The target was a Tox-MPTase4 domain-containing protein from Flavobacteriaceae.

Target sequence: MEHDGPGARKLQSSLLERGKYLGQVLEDSELKKVRRVLFKNKVDMQIGPPKGAFQVDGFFYPSGRIYEMNAKNAALFITDGQKMKLVIRENATIYELLHELMHMRDSKAIGMKSFMEKPLVNREKYVYDKMVEHYKYLNRKELKHAEDYINWYYKKVGKTDNLGNPLIEKLPFKLENIPKKRQEIDINKILNLK

Starting nanobody, numbered sequentially along the chain: EVQLVESGGGLVQPGGSLRLSCAASGFSVVAYYMAWFRQAPGKEREFVAESFPGGGTAYGASVVGRFTMSRDDSKNTVYLQMNSLRAEDTAVYYCAASRSGNIDENVDYWGQGTLVTVSS

Backbone model:
């Protein structure tokens, strides 16, 4: 009687299970470079421990709120309408970084206020579309995860198409044509993606 | 019809603990930003805690380290564990839900509130 439920790990947990099986892990020098590039672009970056909950540093205008990364979170992008912050863990993967960078670009493109008014499912749709656009930097498991992730949100919010059918994203390519492993990716290419 | 129903409020001595519950119907809490606010008599409503979809939380500075927000997706319920309670924690506590997470300006649903009184 010891099946306590394999369902204790949800779809979101694959982003929380840290990149051991989701592609290239960023080295400390790469993370420091990302932080410097983000700083020049007015985005604060915090690098947290590889495991556990931790406090997000000194951010939460206007109320002075104290944000805590849950032990299950892999990464986070947040804005209060005046500042933008990316929070990531040491040993983060390219995939985890790219996900939050696409939220950042969405926020910069439409403005922080419009981004904050956007329902979460629509923010995640934007990221999914960018993952598809930039598929050449992602392995098979990462792209499958991106597809499952947006479809999980669609199901949870009851999204439908114009005909009333459940909305489902499908990758525009066959996963068997995507490699299981990518060659080492230059972080500068990731930082320049739009 | 959407409802948020808080429970668990009551009278407690300083230093004591209470756990508030907020049961949701009409939507799935797992896909929403959920929050607790409080309002003491004659004062403005004050942010207490927020739980992000997928995890992560935020706390008001006056409660961080003492209060913990959590979720139970199987019961469609969020909780606020309040420890080391102080007289200034006396207030009506409200549950809130937002699709966007812009909880200071764009709350989609509010609960009716539950009273917490911290008194000797």
């Amino acid at each position: 009687m010891e099946h306590d439920g394999p369902g204790a790990r949800k779809l979101q947990s694959s982003l929380l299970e840290r990149g051991k099986y989701l592609g290239q892990v960023l080295e400390d020098s790469e993370l420091k470079k990302v932080r410097r590039v983000l700083f020049k672009n007015k985005v604060d970056m915090q690098i947290g421990p590889p495991k556990g909950a931790f406090q997000v540093d000194g951010f939460f205008y206007p109320s002075g709120r104290i944000y805590e990364m849950n032990a299950k979170n892999a990464a986070l992008f947040i804005t209060d309408g005046q500042k933008m912050k990316l929070v990531i863990r040491e040993n983060a993967t390219i995939y985890e970084l790219l996900h939050e960078l696409m939220h950042m670009r969405d926020s910069k493109a439409i403005g922080m206020k419009s981004f904050m008014e956007k329902p979460l499912v629509n923010r995640e749709k934007y990221v999914y579309d960018k993952m598809v656009e930039h598929y050449k930097y992602l392995n098979r498991k990462e792209l499958k995860h991106a597809e499952d992730y947006i479809n999980w949100y669609y199901k949870k919010v009851g999204k439908t198409d114009n005909l009333g059918n459940p909305l489902i994203e499908k990758l525009p390519f066959k996963l068997e044509n995507i490699p299981k492993k990518r060659q080492e990716i230059d972080i500068n290419k990731i930082l320049n993606l739009k | 019809e959407v409802q948020l129903v808080e429970s668990g409020g009551g009278l407690v001595q300083p230093g004591g603990s209470l756990r508030l519950s907020c049961a949701a119907s009409g939507f799935s809490v797992v896909a929403y930003y959920m929050a607790w606010f409080r309002q003491a008599p004659g004062k403005e409503r004050e942010f207490v805690a927020e739980s992000f979809p997928g995890g992560g939380t935020a706390y008001g500075a006056s409660v961080v380290g003492r209060f913990t927000m959590s979720r139970d997706d199987s019961k469609n319920t969020v909780y606020l564990q309040m420890n080391s309670l102080r007289a200034e924690d006396t207030a009506v506590y409200y549950c809130a839900a937002s699709r966007s997470g812009n909880i200071d300006e764009n709350v989609d649903y509010w609960g009716q509130g539950t009273l917490v009184t911290v008194s000797s």

All structures and binding effects described here were inferred by computation, and none was observed experimentally.

The first mutant was p.Ala31Asn/p.Tyr33Ser/p.Glu50Ile/p.Gly54Arg. In CDR1, Tyr33 had packed against target Leu120 and hydrogen-bonded to Arg123, while the backbone of CDR2's Gly54 bonded to target Asn73; the other two residues only grazed the target. With these swaps in place, the binder was predicted to underperform the starting design by a wide margin. No reliable pose emerged, though losing Tyr33's contacts may have contributed.

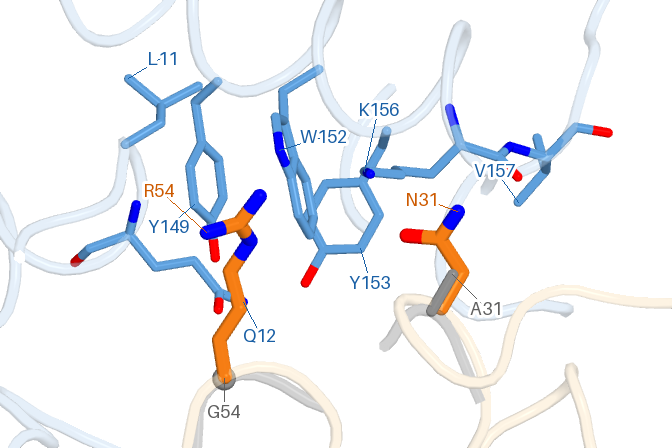
Swaps p.Gly54Arg/p.Ala31Asn, overlaid on the earlier pose near target Trp152, Tyr153 and Lys156, with old side chains gray, new ones orange and target residues blue. Here and below, any dashes link polar atoms that lie close in one sampled model; the text follows the consensus of the predictions, so the two can differ.

The p.Gly54Thr/p.Ser100Phe mutant was also built from the starting design. Besides Gly54, it altered CDR3's Ser100, which had touched target Glu117 and hydrogen-bonded to Met116 and Arg123. It was modelled as much the weaker binder. Its placement was uncertain, and neither swap could be blamed individually.

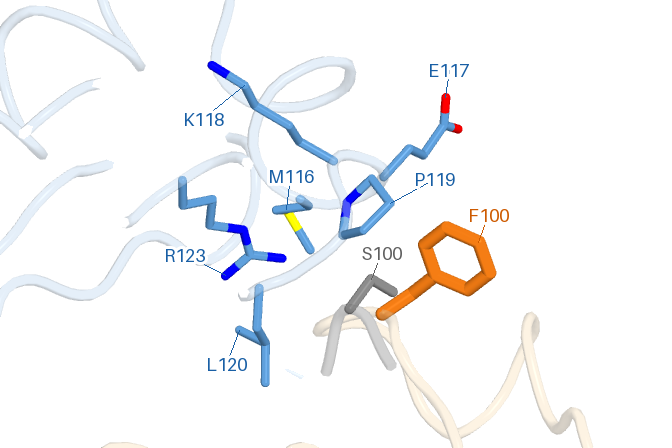
Swap p.Ser100Phe beside target Met116, Glu117 and Arg123.

In p.Gly56Val/p.Gly101Phe, two glycines gained side chains: Gly56 had bonded to target Asn73 through its backbone, and Gly101 had lacked a steady contact. The pair likely made a tighter binder, and this became the best design so far. In a shifted pose, Val56 packed against target Tyr67 and Leu76, and Phe101 against Met116. Binder Gly55 gained a bond to target Asn70, while Ser100 lost its bond to Arg123. Burying more hydrophobic surface plausibly explained the gain.

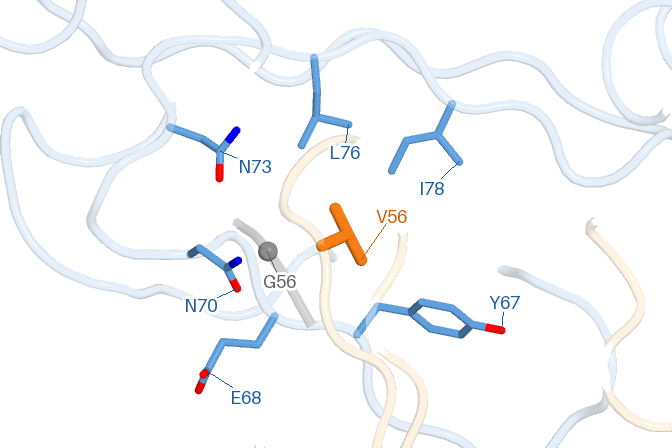
Swap p.Gly56Val beside target Tyr67, Asn73 and Leu76.

Next came p.Val29Ile/p.Ser100Phe/p.Phe101Met/p.Glu105Ala. Of these residues, only Phe101 had held a steady contact, with target Met116. Predicted recognition of the target improved, and all four swaps were carried forward. Phe100 lay against target Glu117, Lys118 and Pro119. Met101 touched Phe115, Met116 and Arg123 and formed a backbone-to-backbone bond with Met116. Since Ile29 and Ala105 stayed clear of the target, the broader CDR3 contact was the likeliest cause.

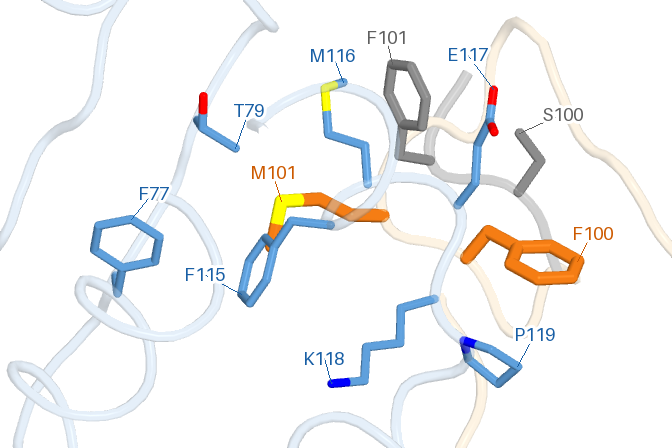
Swaps p.Phe101Met/p.Ser100Phe beside target Phe115 through Pro119.

The p.Ala31Ser/p.Asp104Ala mutant replaced Ala31, now resting on target Tyr153, and Asp104, which had touched Pro62 and formed a salt bridge with Arg65. The swaps rendered the binder far less sticky in the model. No dependable pose was found; alanine's inability to pair with the arginine's charge was a plausible cause.

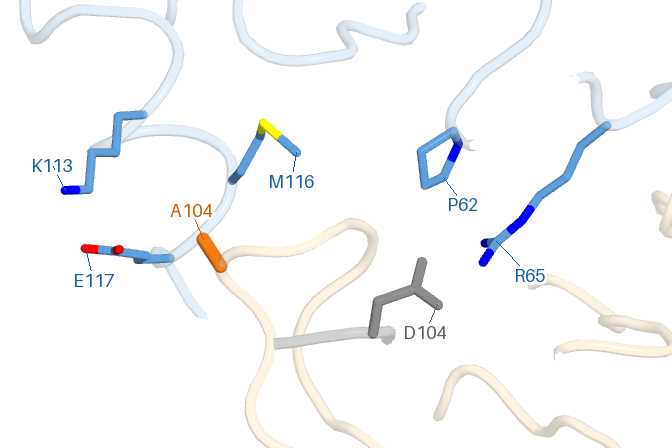
Swap p.Asp104Ala, overlaid on the earlier pose near target Pro62 and Arg65.

Within CDR2, p.Phe52Gly/p.Pro53Leu/p.Gly54Ser changed three consecutive residues. Phe52 had packed against target Tyr67, Leu76 and Ile78, Pro53 against Leu120, and Gly54 had bonded to Asn73. This binder was predicted to fall far short of the best design so far. Leu53 additionally reached target Tyr153, and Ser54 reached Glu2 and Asn70, but Gly52 held nothing. The additions probably could not make up for removing an aromatic ring from a hydrophobic patch.

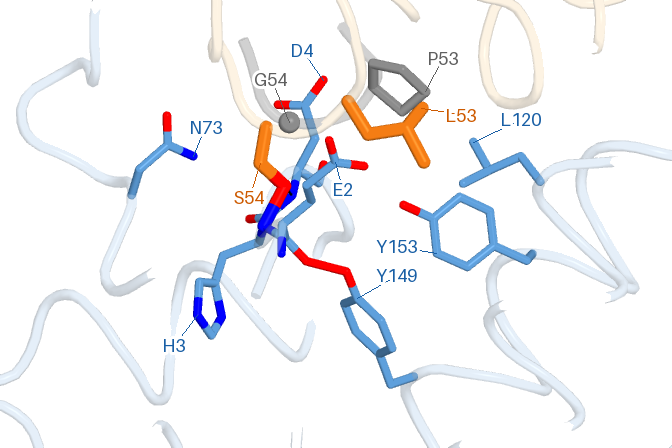
Swaps p.Gly54Ser/p.Pro53Leu beside target Glu2, Asn73, Leu120 and Tyr153.

The p.Ala31Ile/p.Thr57Lys/p.Ala58Ile/p.Arg99Trp mutant enlarged four side chains. Ala31 and Ala58 had touched target Tyr153 and Tyr67 respectively, Thr57 had paired backbones with Glu68, and Arg99 had done so with Leu120 while touching Pro119. It was computed to be the weaker binder by far. Both isoleucines added contacts and Lys57 kept its pairing, but Trp99 lost the bond to target Leu120. The pose shifted, and binder Phe52 left target Leu76 and Ile78, suggesting that the bulk unseated the interface.

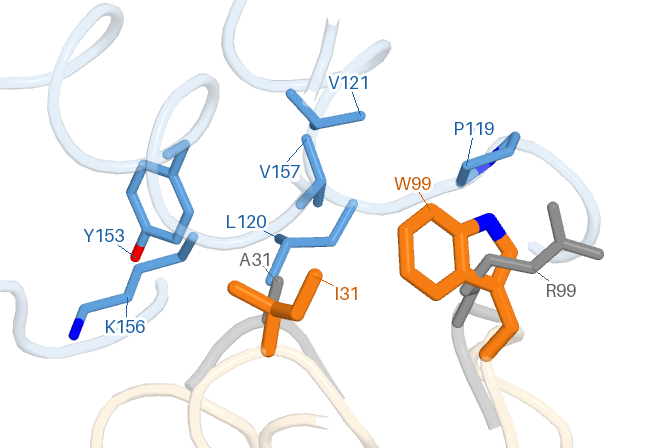
Swaps p.Arg99Trp/p.Ala31Ile beside target Pro119, Leu120, Tyr153 and Val157.

The same two alanines, facing target Tyr153 and Tyr67, were changed in p.Ala31Val/p.Ala58Ser. These swaps likely made a much looser binder. With no trustworthy pose, there were no contacts to explain so large an effect.

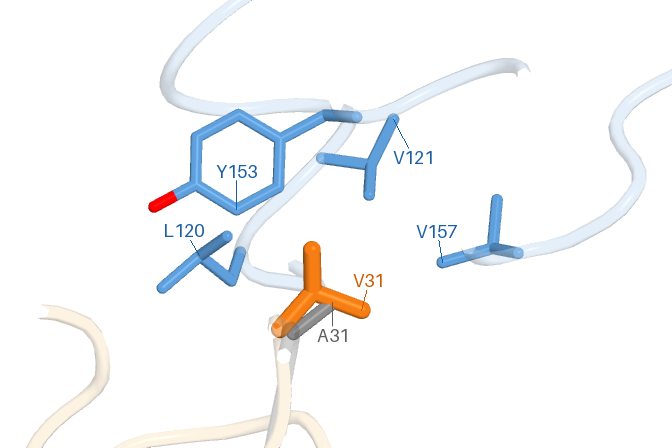
Swap p.Ala31Val, overlaid on the earlier pose near target Tyr153 and Val157.

In p.Phe52Ile/p.Tyr59Ile/p.Asn102Lys, Phe52 was altered along with Tyr59, which had paired backbones with target Ile66 and touched Glu68, and Asn102, which had bonded to Tyr61 and touched Met116. Predicted recognition deteriorated. Lys102 preserved its contacts, but Ile52 reached only target Tyr67, and Ile59 kept only the backbone pairing. The shorter side chains apparently covered less than the rings had, and several CDR3 contacts also lapsed.

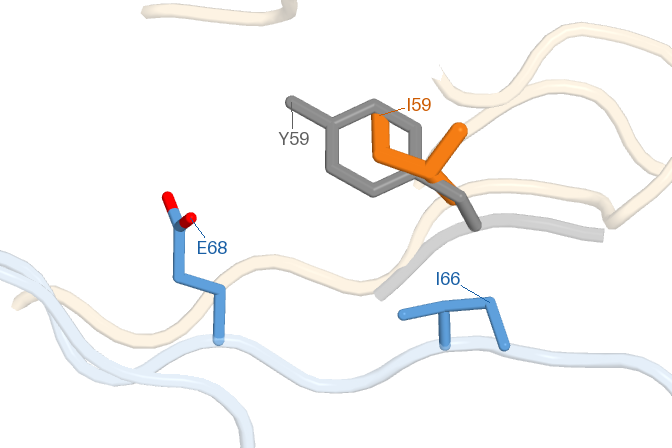
Swap p.Tyr59Ile beside target Ile66 and Glu68.

The p.Ala31Val/p.Asn102Ile mutant revisited Ala31, on target Tyr153, and Asn102, on Tyr61 and Met116. The modelled binder was less sticky toward the target. Val31 spread to target Trp152, Lys156 and Val157, but Ile102 had no stable contact, and its neighbour Met101 lost its hold on target Met116. Loosening CDR3 may have outweighed the extra CDR1 packing.

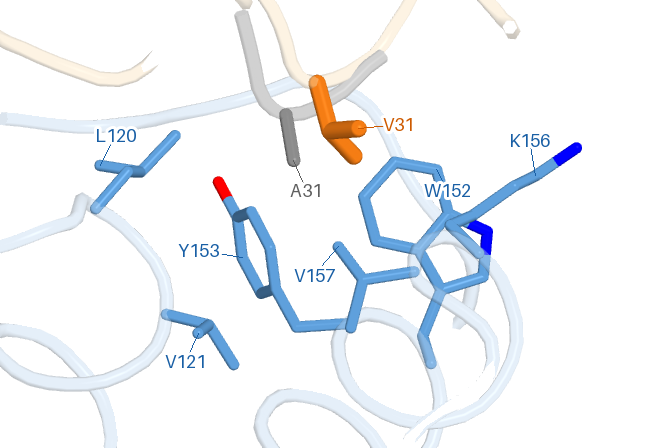
Swap p.Ala31Val beside target Trp152, Tyr153, Lys156 and Val157.

All three CDRs changed in p.Tyr33Asp/p.Val56His/p.Arg99Tyr. Tyr33 had engaged target Leu120 and Arg123, Val56 had engaged Asn73 and Leu76, and Arg99 had engaged Pro119 and Leu120. The binder was expected to underperform the best design so far severely. It could not be placed reliably, so the cause remained unresolved.

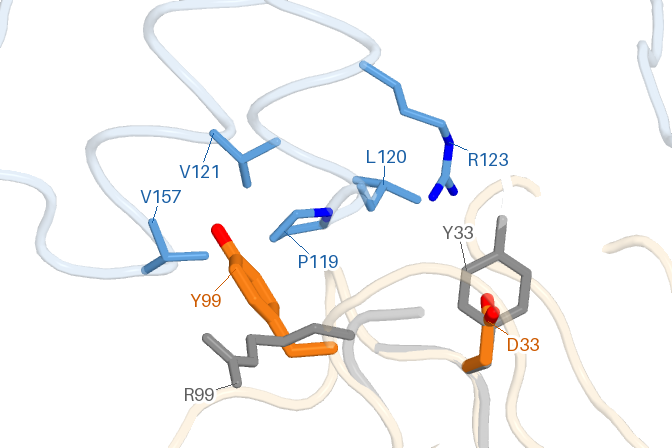
Swaps p.Arg99Tyr/p.Tyr33Asp, overlaid on the earlier pose near target Pro119, Leu120 and Arg123.

The p.Tyr33Arg/p.Gly54Glu/p.Asn106Gln mutant replaced Tyr33, on target Leu120 and Arg123, Gly54, bonded to Asn73, and Asn106, which had brushed Glu117. It was the weaker binder in the prediction. Glu54 formed a salt bridge with target Arg123 and touched Leu76 and Leu120, but Arg33 and Gln106 made no lasting contact. Binder Phe52 again left target Leu76 and Ile78, so the new charge pair may have come at the expense of hydrophobic packing.

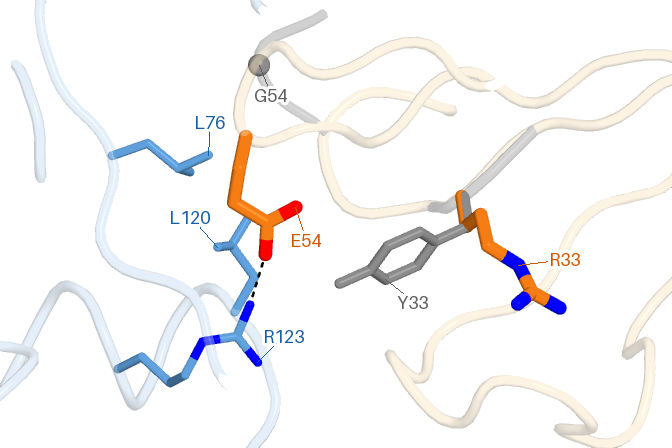
Swaps p.Gly54Glu/p.Tyr33Arg near target Leu76, Leu120 and Arg123, with the old binder overlaid on the new pose.

In p.Tyr33Arg/p.Phe100Ile, the same Tyr33 swap accompanied replacement of the ring lying on target Glu117, Lys118 and Pro119. The result was likely a far looser binder, and no convincing pose was obtained. Repulsion between Arg33 and target Arg123 would fit both mutants carrying it, although the swap was never tested alone.

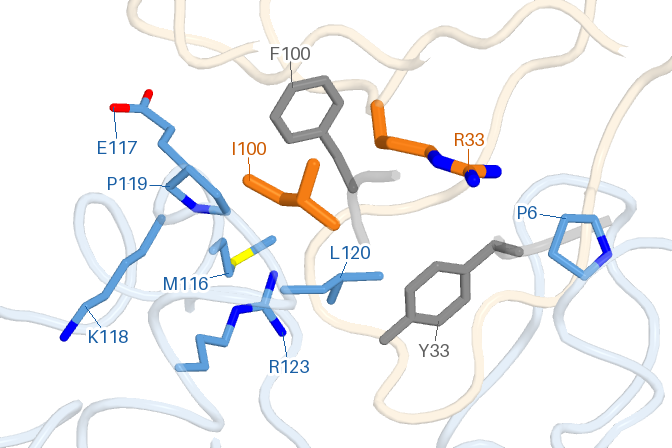
Swaps p.Phe100Ile/p.Tyr33Arg beside target Glu117, Pro119, Leu120 and Arg123.

The p.Tyr33His/p.Gly54Thr/p.Met101Phe mutant changed Tyr33 and Gly54, hydrogen-bonded to target Arg123 and Asn73 respectively, and Met101, which lay on Phe115, Met116 and Arg123. Predicted recognition improved, making this the best design so far. His33 and Thr54 preserved both bonds, although His33 gave up target Leu120. Phe101 kept methionine's contacts and added Ile78 and Thr79, while binder Asn102 gained a backbone pairing with target Met116. The larger ring probably filled this site better. Thr54 and Phe100, unfavorable together in the starting design, were accommodated in this background.

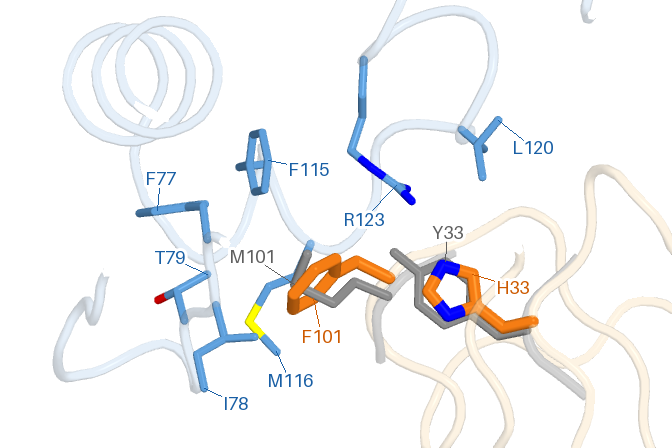
Swaps p.Met101Phe/p.Tyr33His beside target Ile78, Thr79, Phe115, Met116 and Arg123.

In p.Ser28Tyr/p.Val56Gln/p.Phe100Glu, Ser28 had merely skimmed target Lys156, whereas Val56 had packed against Asn73 and Leu76, and Phe100 against Glu117 through Pro119. The swaps left the binder far less sticky by prediction. No pose was well defined, perhaps because polar groups replaced two hydrophobic contacts, one putting an acid near target Glu117.

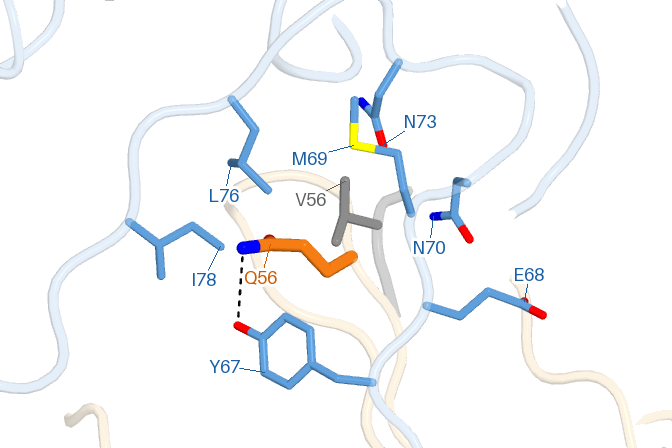
Swap p.Val56Gln beside target Tyr67, Asn73 and Leu76.

The p.Ser28Asn/p.Gly55Asn/p.Tyr59Leu mutant altered Ser28, near target Lys156, Gly55, whose backbone had bonded to Asn70, and Tyr59, on Ile66 and Glu68. It was predicted to trail the best design so far by a large margin. Asn28 remained peripheral, Asn55 touched target Asn70 without the hydrogen bond, and Leu59 lost Glu68. Binder Val56 also slipped off target Asn73, suggesting a poorer fit along CDR2.

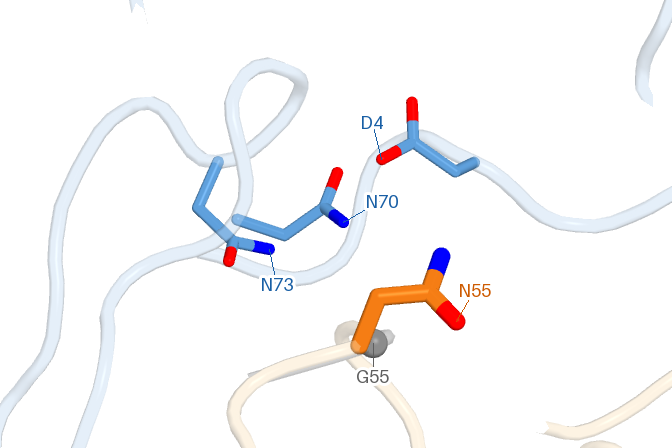
Swap p.Gly55Asn beside target Asp4, Asn70 and Asn73.

The best design overall carried p.Val29Ile/p.Tyr33His/p.Gly54Thr/p.Gly56Val/p.Ser100Phe/p.Gly101Phe/p.Glu105Ala. It was predicted to bind far better than the starting nanobody, with a confidently modelled interface.

Final sequence: EVQLVESGGGLVQPGGSLRLSCAASGFSIVAYHMAWFRQAPGKEREFVAESFPTGVTAYGASVVGRFTMSRDDSKNTVYLQMNSLRAEDTAVYYCAASRFFNIDANVDYWGQGTLVTVSS

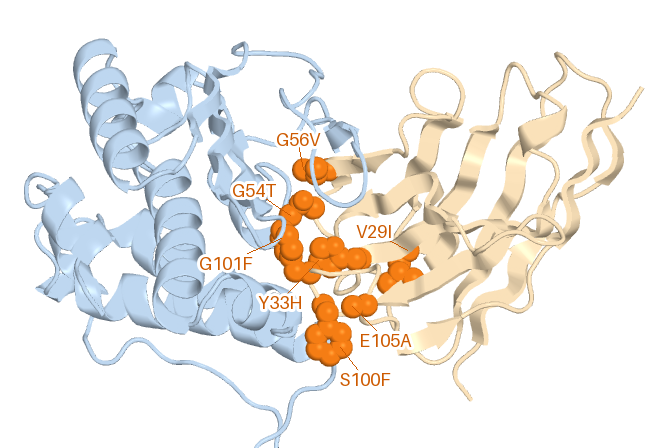
The final complex, with the target pale blue, the binder pale orange and side chains differing from the start as orange spheres.

Because swaps were always combined, the preferences at single positions remained inferences. The predictions favored hydrophobic coverage from CDR2 and CDR3: binder Phe52 and Val56 around target Leu76, Phe100 along Glu117 through Pro119, and Phe101 among Ile78, Phe115 and Met116. They also favored preserving the backbone bonds from binder positions 54, 55, 57 and 59 to target Asn73, Asn70, Glu68 and Ile66, and from 99, 101 and 102 to Leu120 and Met116. The preferred polar partners were a hydrogen-bonding ring at binder position 33 for target Arg123, and Asp104 for target Arg65.

Mutants were predicted to fare worse when they removed the rings at binder positions 52, 59 or 100, placed a charge at 33 or a polar side chain at 56, or replaced Ala31, Ala58, Arg99 or Asn102. Added contacts were generally favored only when the existing hydrophobic packing and backbone pairing survived.